Researcher: The target is the osmotically-inducible lipoprotein OsmE from Pseudomonas.

Target sequence: MTQQLLAATGLLACLAGCAGMNETYRTFADQPLVAQVHKGMSQQEVQSIAGAPLATQARSADQGTCNDYQLSKAGRQQAYHVSFDVAGRVDHTGFTSCSERESEERARASTGYGGMGGGGY

Starting minibinder: SDDEMFYHRLFQLMIELLEMGVSEDEAEDIVDDVEYYYVEIGYSLEEALKMIDEKLAEVKAEKAQ

The two are predicted to dock like this:
């Protein structure tokens, strides 16, 4: 029943390690947004490389803004974000939406950043 | 340019780590560390490429045993 389909898919992904994510990286590696946007860049530099984002959001778990993009290649679509700090410089990029990135940042803030002052327990 | 070659190799580092089974979070930490040394500390291209090769060799050695 569902076991064969799920097991086959899961086994292939597991045997190749984090293959699903590395395939995303390989697929979109040649996109200007992915290849040319790096930490420290200004919003103007990012706009020159990638054009207008789909949306721009204020960050709430941290200060700054986050741009949502959608990458398309060979009929595949992939969310991508570029976040900026208060100085307007890129501080993170990745293959998730700004909303997903916010959730990750909130989760890290809730656990105390690993800076738990010598194990806080 | 040096920057272009660095970032190309840095992106390849991310892919290679993922292919070897390193989690995305751990791979991102490794990549961020290399980027920090190139951008903020001011490693030369040669030093940064050597650092990348050393990181890969460490992971490959762990996977071999």
């Amino acid at each position: 029943m569902t076991q064969q389909l799920l097991a086959a898919t899961g086994l292939l992904a597991c045997l190749a390690g984090c293959a699903g994510m590395n395939e995303t990286y390989r697929t979109f590696a040649d996109q200007p947004l992915v290849a040319q946007v790096h930490k420290g860049m200004s919003q103007q530099e990012v706009q020159s490389i990638a054009g207008a984002p789909l949306a721009t959001q204020a960050r709430s778990a941290d200060q700054g803004t986050c741009n949502d993009y959608q990458l398309s290649k060979a009929g595949r679509q992939q969310a991508y974000h570029v976040s900026f700090d208060v100085a307007g410089r890129v501080d993170h990029t990745g293959f998730t939406s700004c909303s997903e990135r916010e959730s990750e940042e909130r989760a890290r803030a809730s656990t105390g950043y690993g800076g738990m002052g010598g194990g806080g327990y | 340019s040096d920057d272009e070659m660095f970032y190309h190799r840095l992106f390849q580092l991310m892919i290679e780590l993922l292919e070897m089974g390193v989690s995305e979070d751990e791979a991102e930490d490794i990549v961020d560390d290399v980027e920090y040394y190139y951008v903020e500390i001011g490693y030369s291209l040669e030093e940064a490429l050597k650092m990348i090769d050393e990181k890969l060799a460490e992971v490959k050695a762990e996977k071999a045993q």

All structures and binding outcomes here are computed predictions, not measurements.

What is the expected outcome of the binder mutations p.Phe11Leu and p.Ile15Trp? In helix 1, Phe11 rests against target Tyr25, Ala29 and Val34, and Ile15 against target Tyr25 and Arg26.

Modeller: Binding is likely much impaired relative to the starting design, our baseline. No reliable bound arrangement emerges. Tryptophan may be too bulky here, but either mutation could be responsible.

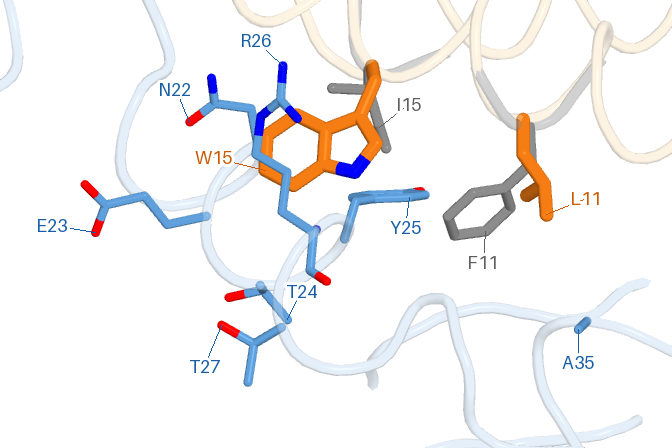
Binder p.Phe11Leu and p.Ile15Trp overlaid on the baseline pose, with old side chains gray, new ones orange and target residues, including Tyr25 and Arg26, blue. Here and below, any dashes link polar atoms that lie close in one sampled model; some don't hold up in repeat predictions, and the text doesn't count them.

Researcher: Keep or toss p.Gly21Lys with p.Glu35His? The binder's loop residue Gly21 has no steady target contact, while Glu35 in helix 2 touches target Lys39.

Modeller: Toss; predicted binding worsens greatly, and the binder's placement becomes uncertain. Losing glycine might strain the loop, or losing the acid might weaken attraction to that lysine.

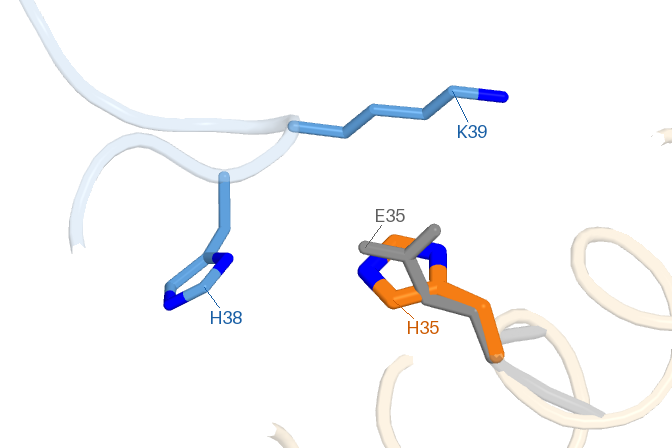
Binder p.Glu35His overlaid near target His38 and Lys39.

Researcher: Does p.Ile15Leu with p.Glu24Lys raise binding? Binder Ile15 meets target Tyr25 and Arg26, and Glu24 in helix 2 meets target Met21.

Modeller: It doesn't; it sharply lowers predicted binding, leaving no dependable contacts. Leucine's different branching could spoil the fit, or the charge reversal could be unwelcome at a site with several basic residues.

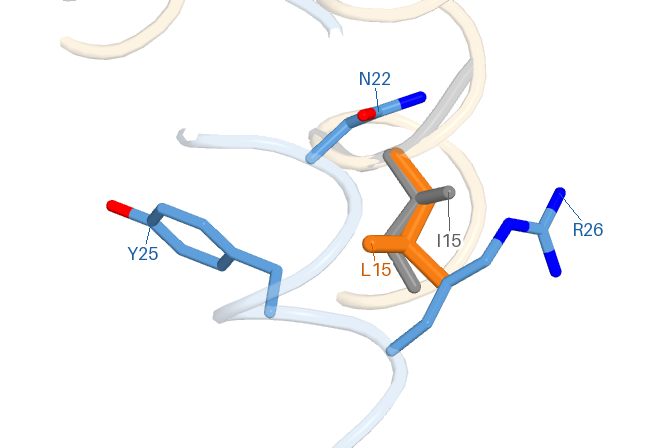
Binder p.Ile15Leu overlaid near target Asn22, Tyr25 and Arg26.

Researcher: Is the variant with p.Glu19Met and p.Glu35Asp worse than the baseline? Binder Glu19, in helix 1, touches target Asn22 and forms a salt bridge with Arg26. Binder Glu35 lies against target Lys39.

Modeller: Yes, it is predicted to be far worse, with no clear docking position. Methionine cannot form that salt bridge, a plausible cost, though shortening binder residue 35 may contribute.

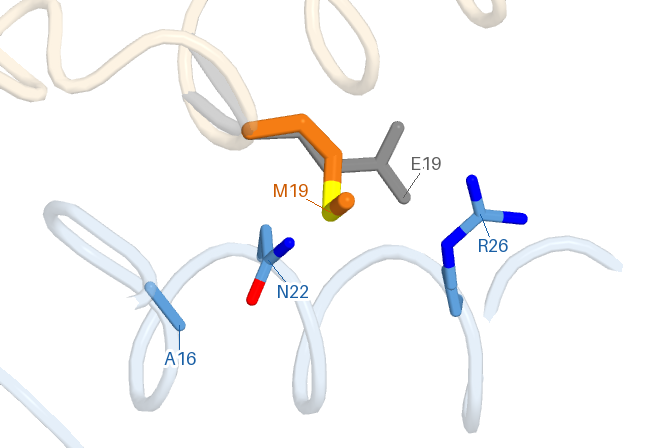
Binder p.Glu19Met overlaid near target Asn22 and Arg26.

Researcher: Is p.Tyr7Arg with p.Phe11Tyr beneficial, detrimental or neutral? Binder Tyr7, in helix 1, leans on target His38, and binder Phe11 covers target Tyr25, Ala29 and Val34.

Modeller: Strongly detrimental in the prediction, which leaves the complex unresolved. Arginine removes an aromatic contact surface, and tyrosine may push a hydroxyl into a nonpolar patch.

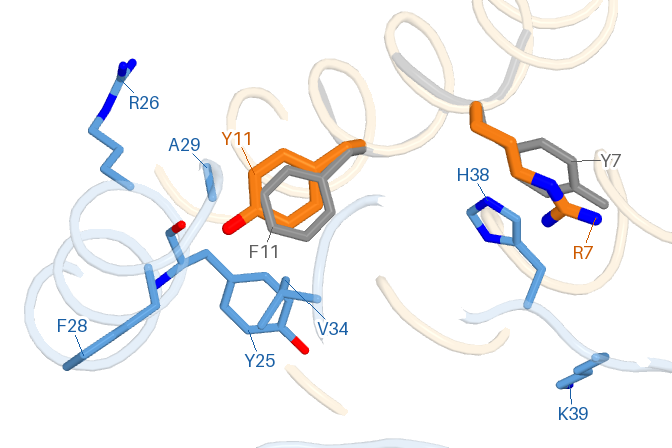
Binder p.Tyr7Arg and p.Phe11Tyr overlaid near target Tyr25, Ala29, Val34 and His38.

Researcher: What is expected of p.Tyr7Ser with p.Leu18Tyr? Binder Tyr7 contacts target His38, while Leu18 in helix 1 nestles among target Met21, Asn22 and Tyr25.

Modeller: Binding is likely far weaker than the baseline's, and the new contacts are uncertain. Serine may be too small to replace a ring, and tyrosine too large for leucine's space.

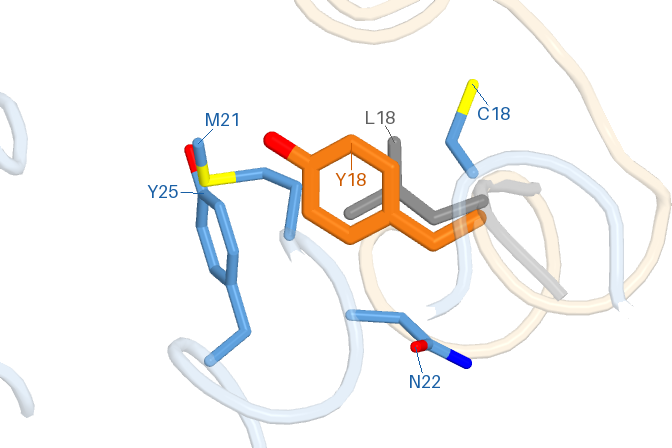
Binder p.Leu18Tyr overlaid near target Met21, Asn22 and Tyr25.

Researcher: Keep or toss p.Leu18Arg with p.Glu28Ile? Binder Leu18 touches target Met21, Asn22 and Tyr25. Glu28, in binder helix 2, hydrogen-bonds to His92 on a target strand.

Modeller: Toss; modelled binding falls steeply, with no trustworthy placement. The cost could come from burying a charge, losing the hydrogen bond, or both.

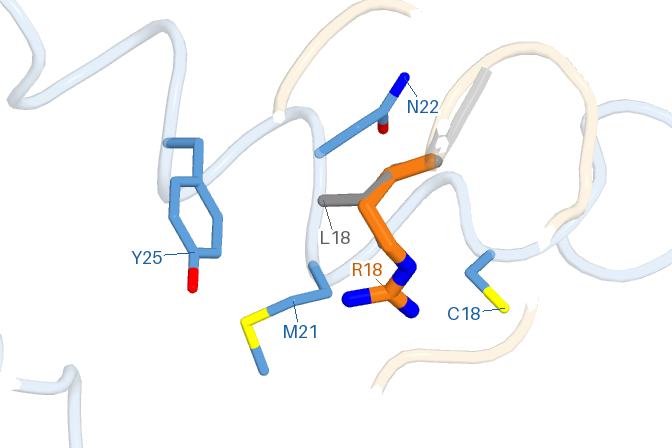
Binder p.Leu18Arg overlaid near target Met21, Asn22 and Tyr25.

Researcher: Does p.Tyr7Phe with p.Asp32Ser raise binding? Binder Tyr7 sits against target His38, and Asp32 in helix 2 forms a salt bridge with target Lys39.

Modeller: It doesn't; computed binding is much lower and the docking is unclear. Phenylalanine retains the ring, so I suspect the lost charge pair, although the tyrosine hydroxyl could matter too.

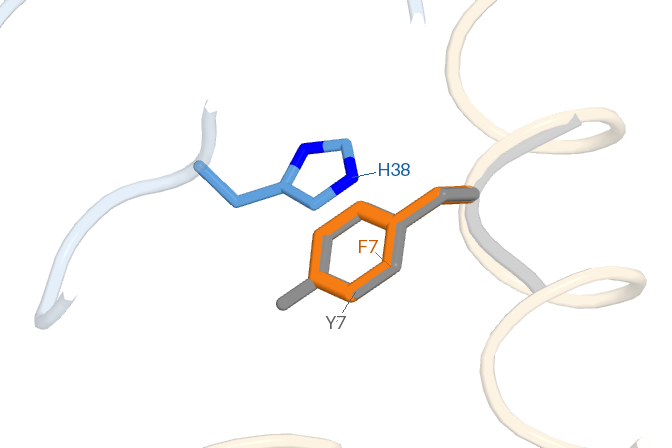
Binder p.Tyr7Phe overlaid near target His38.

Researcher: Is p.Phe11Leu with p.Asp33Glu worse than the baseline? Binder Phe11 contacts target Tyr25, Ala29 and Val34, while Asp33 in helix 2 has no lasting target contact.

Modeller: No, it is predicted to bind better, and both mutations enter the baseline. The binder shifts, with Leu11 touching target Tyr25 and Ala29 and binder Glu33 still making no steady contact. A smaller hydrophobic side chain may let the helix settle better, but neither mutation is isolated. Leucine's presence here suggests that binder Trp15 is the problem in the earlier pairing.

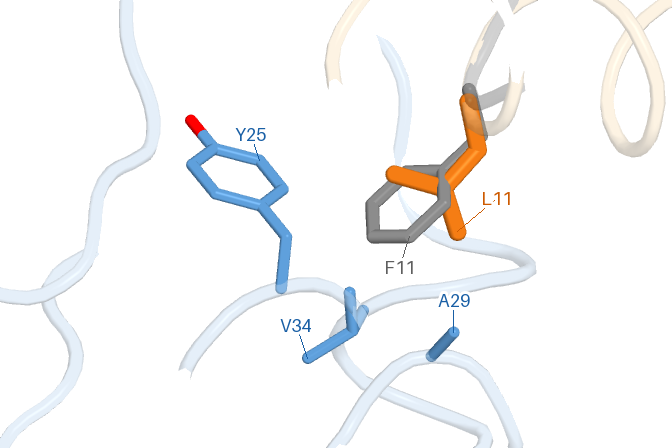
Binder p.Phe11Leu with target Tyr25, Ala29 and Val34.

Researcher: Against that baseline, what is expected of p.Met14Gln with p.Glu28Ile? Binder Met14, in helix 1, rests on target Tyr25, and binder Glu28 hydrogen-bonds to target His92.

Modeller: Binding is likely severely impaired, with no well-defined interface. Polar glutamine may suit the aromatic ring less than methionine does, and isoleucine again removes a hydrogen-bonding group.

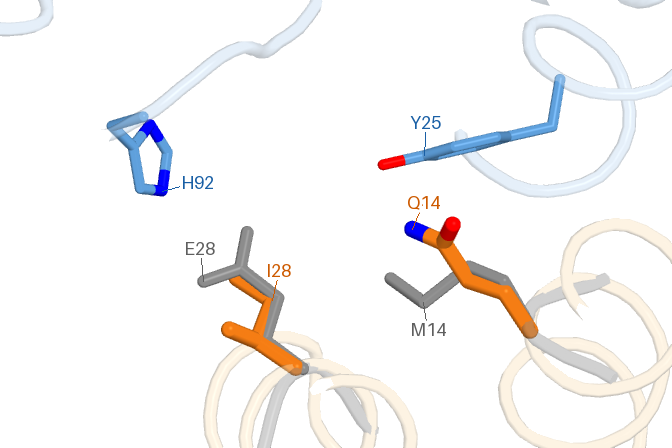
Binder p.Met14Gln and p.Glu28Ile overlaid near target Tyr25 and His92.

Researcher: Keep or toss p.Met14Arg with p.Glu19Met? Binder Met14 touches target Tyr25, while binder Glu19 meets target Asn22 and pairs with Arg26.

Modeller: Toss; expected binding is far poorer, and the binder cannot be placed reliably. Adding a positive charge while removing an acid probably disfavors the surface around target Arg26.

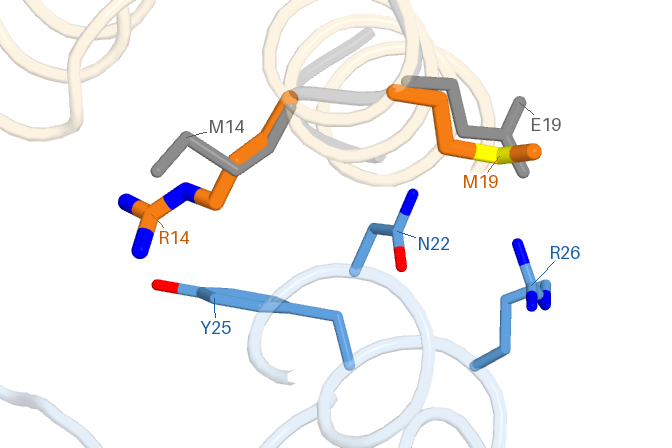
Binder p.Met14Arg and p.Glu19Met overlaid near target Asn22, Tyr25 and Arg26.

Researcher: Does p.Ile15Val with p.Glu35Lys raise binding? Binder Ile15 lies against target Tyr25 and Arg26, and binder Glu35 now only grazes target His38 and Lys39.

Modeller: It doesn't; predicted binding drops greatly, without a convincing bound position. Valine may leave a gap, and the new lysine may repel target Lys39.

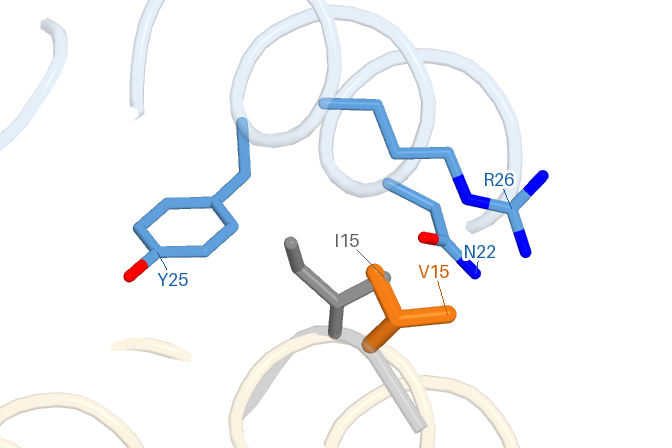
Binder p.Ile15Val with target Asn22, Tyr25 and Arg26.

Researcher: Is p.Glu19His with p.Asp25Trp worse than the baseline? Binder Glu19 engages target Asn22 and Arg26, while Asp25 in helix 2 just brushes target Arg108.

Modeller: Yes, far worse as modelled, and its contacts are unresolved. Each mutation removes an acid near a target arginine, so lost electrostatic attraction is plausible, as is crowding by tryptophan.

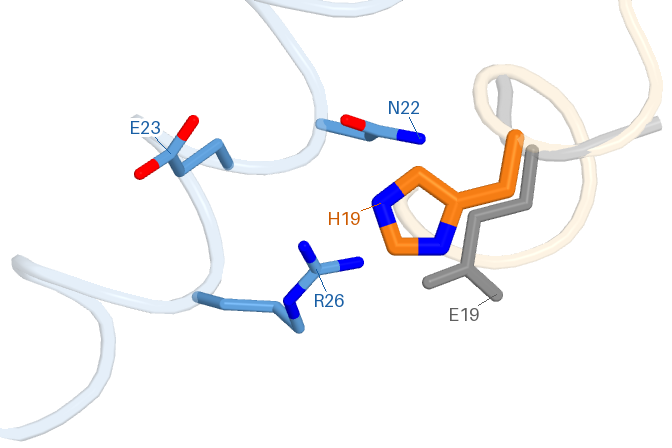
Binder p.Glu19His overlaid near target Asn22, Glu23 and Arg26.

Researcher: Is p.Tyr7Trp with p.Glu40Tyr beneficial, detrimental or neutral? Binder Tyr7 touches target His38, and Glu40 in helix 2 has no consistent target partner.

Modeller: Highly detrimental to predicted binding. The binder moves, yet Trp7 still meets target His38 and binder Tyr40 gains no steady contact. The contacts don't explain the loss.

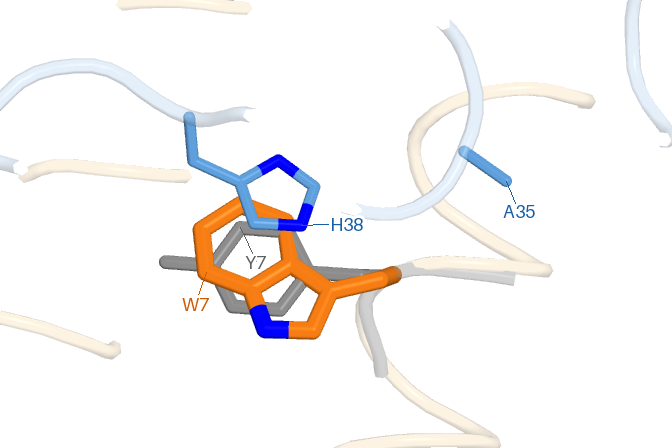
Binder p.Tyr7Trp with target Ala35 and His38.

Researcher: What is the expected outcome of p.Glu19Gln with p.Glu35Val? Binder Glu19 touches target Asn22 and bridges to Arg26, while binder Glu35 skims target His38 and Lys39.

Modeller: Binding is likely much impaired, with the docking in doubt. Glutamine has roughly glutamate's shape without its charge, suggesting that the salt bridge matters, though valine could also unsettle binder helix 2.

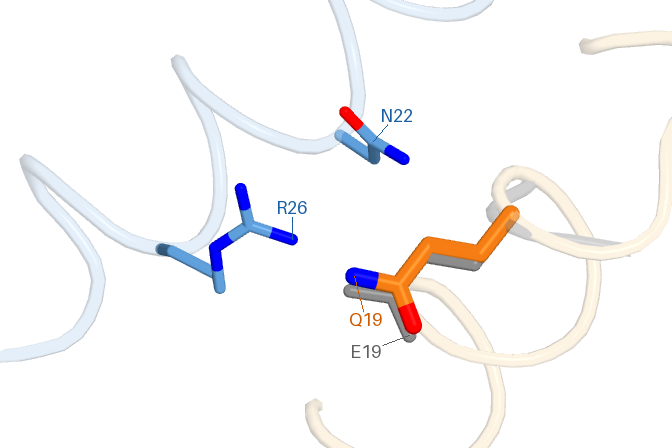
Binder p.Glu19Gln overlaid near target Asn22 and Arg26.

Researcher: Keep or toss p.Leu18Asn with p.Glu19Asp? Binder Leu18 sits among target Met21, Asn22 and Tyr25, and binder Glu19 contacts target Asn22 and Arg26.

Modeller: Toss; computed binding worsens sharply, and no dependable complex emerges. Asparagine gives up leucine's hydrophobic surface, a likely cost. Aspartate retains the charge with less reach, and this pair cannot separate the effects.

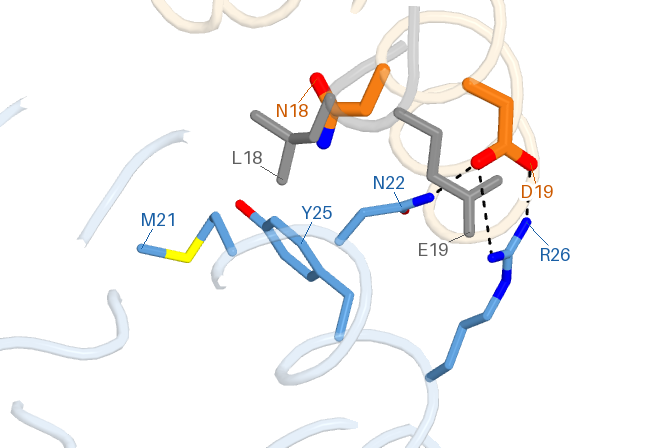
Binder p.Leu18Asn and p.Glu19Asp with target Met21, Asn22, Tyr25 and Arg26.

Researcher: Does p.Met5Glu with p.Glu19Asp raise binding? Binder Met5, in helix 1, has no steady target contact. Binder Glu19 rests against target Asn22 and forms the salt bridge with Arg26.

Modeller: It does in the prediction, and both mutations are carried forward. Binder Asp19 keeps the salt bridge and now hydrogen-bonds to target Asn22, so the shorter acid may sit better between these partners. Binder Glu5 makes no steady contact but could contribute through overall charge. The result also points to binder Asn18 as the previous variant's likely liability.

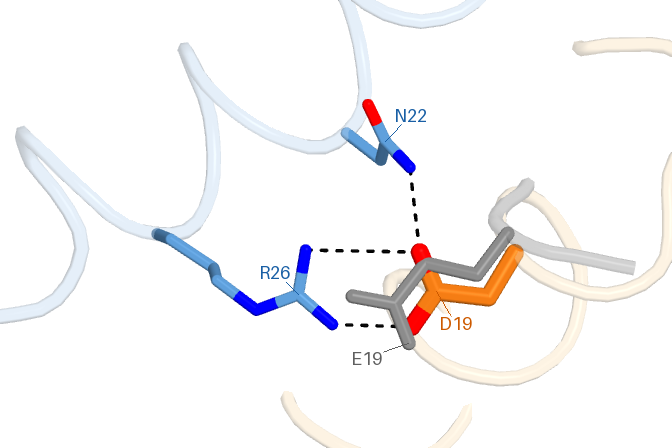
Binder p.Glu19Asp with target Asn22 and Arg26.

Researcher: Which design is best overall?

Modeller: The one carrying p.Met5Glu, p.Phe11Leu, p.Glu19Asp and p.Asp33Glu. It is predicted to bind far better than the start, with a confidently modelled interface.

Final sequence: SDDEEFYHRLLQLMIELLDMGVSEDEAEDIVDEVEYYYVEIGYSLEEALKMIDEKLAEVKAEKAQ

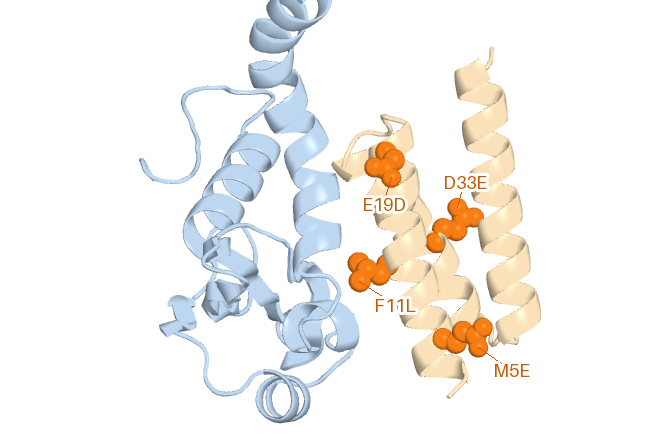
The final complex, with the target pale blue, the binder pale orange and side chains that differ from the start as orange spheres.

Researcher: What does this target want from a binder?

Modeller: The predictions favor a hydrophobic face on binder helix 1, with Leu11, Met14, Ile15 and Leu18 gathered around target Tyr25. In the final complex, Leu11 also reaches target Ala29 and Val34, and binder Tyr7 lays its ring against target His38.

Around that face, they favor acids. Binder Asp19 engages target Asn22 and Arg26. On binder helix 2, Asp25 and Asp32 form salt bridges with target Arg108 and Lys39 respectively, Glu28 hydrogen-bonds to target His92, and Glu24 touches target Met21.

Because the mutations come in pairs, warnings about single positions are inferences. Still, the predictions favor keeping binder Tyr7, Ile15 and Glu35, where even conservative replacements appear only in much poorer variants. They argue against polar or charged side chains at binder positions 14 and 18, extra bulk in the hydrophobic face, and neutralizing or reversing the surrounding acids.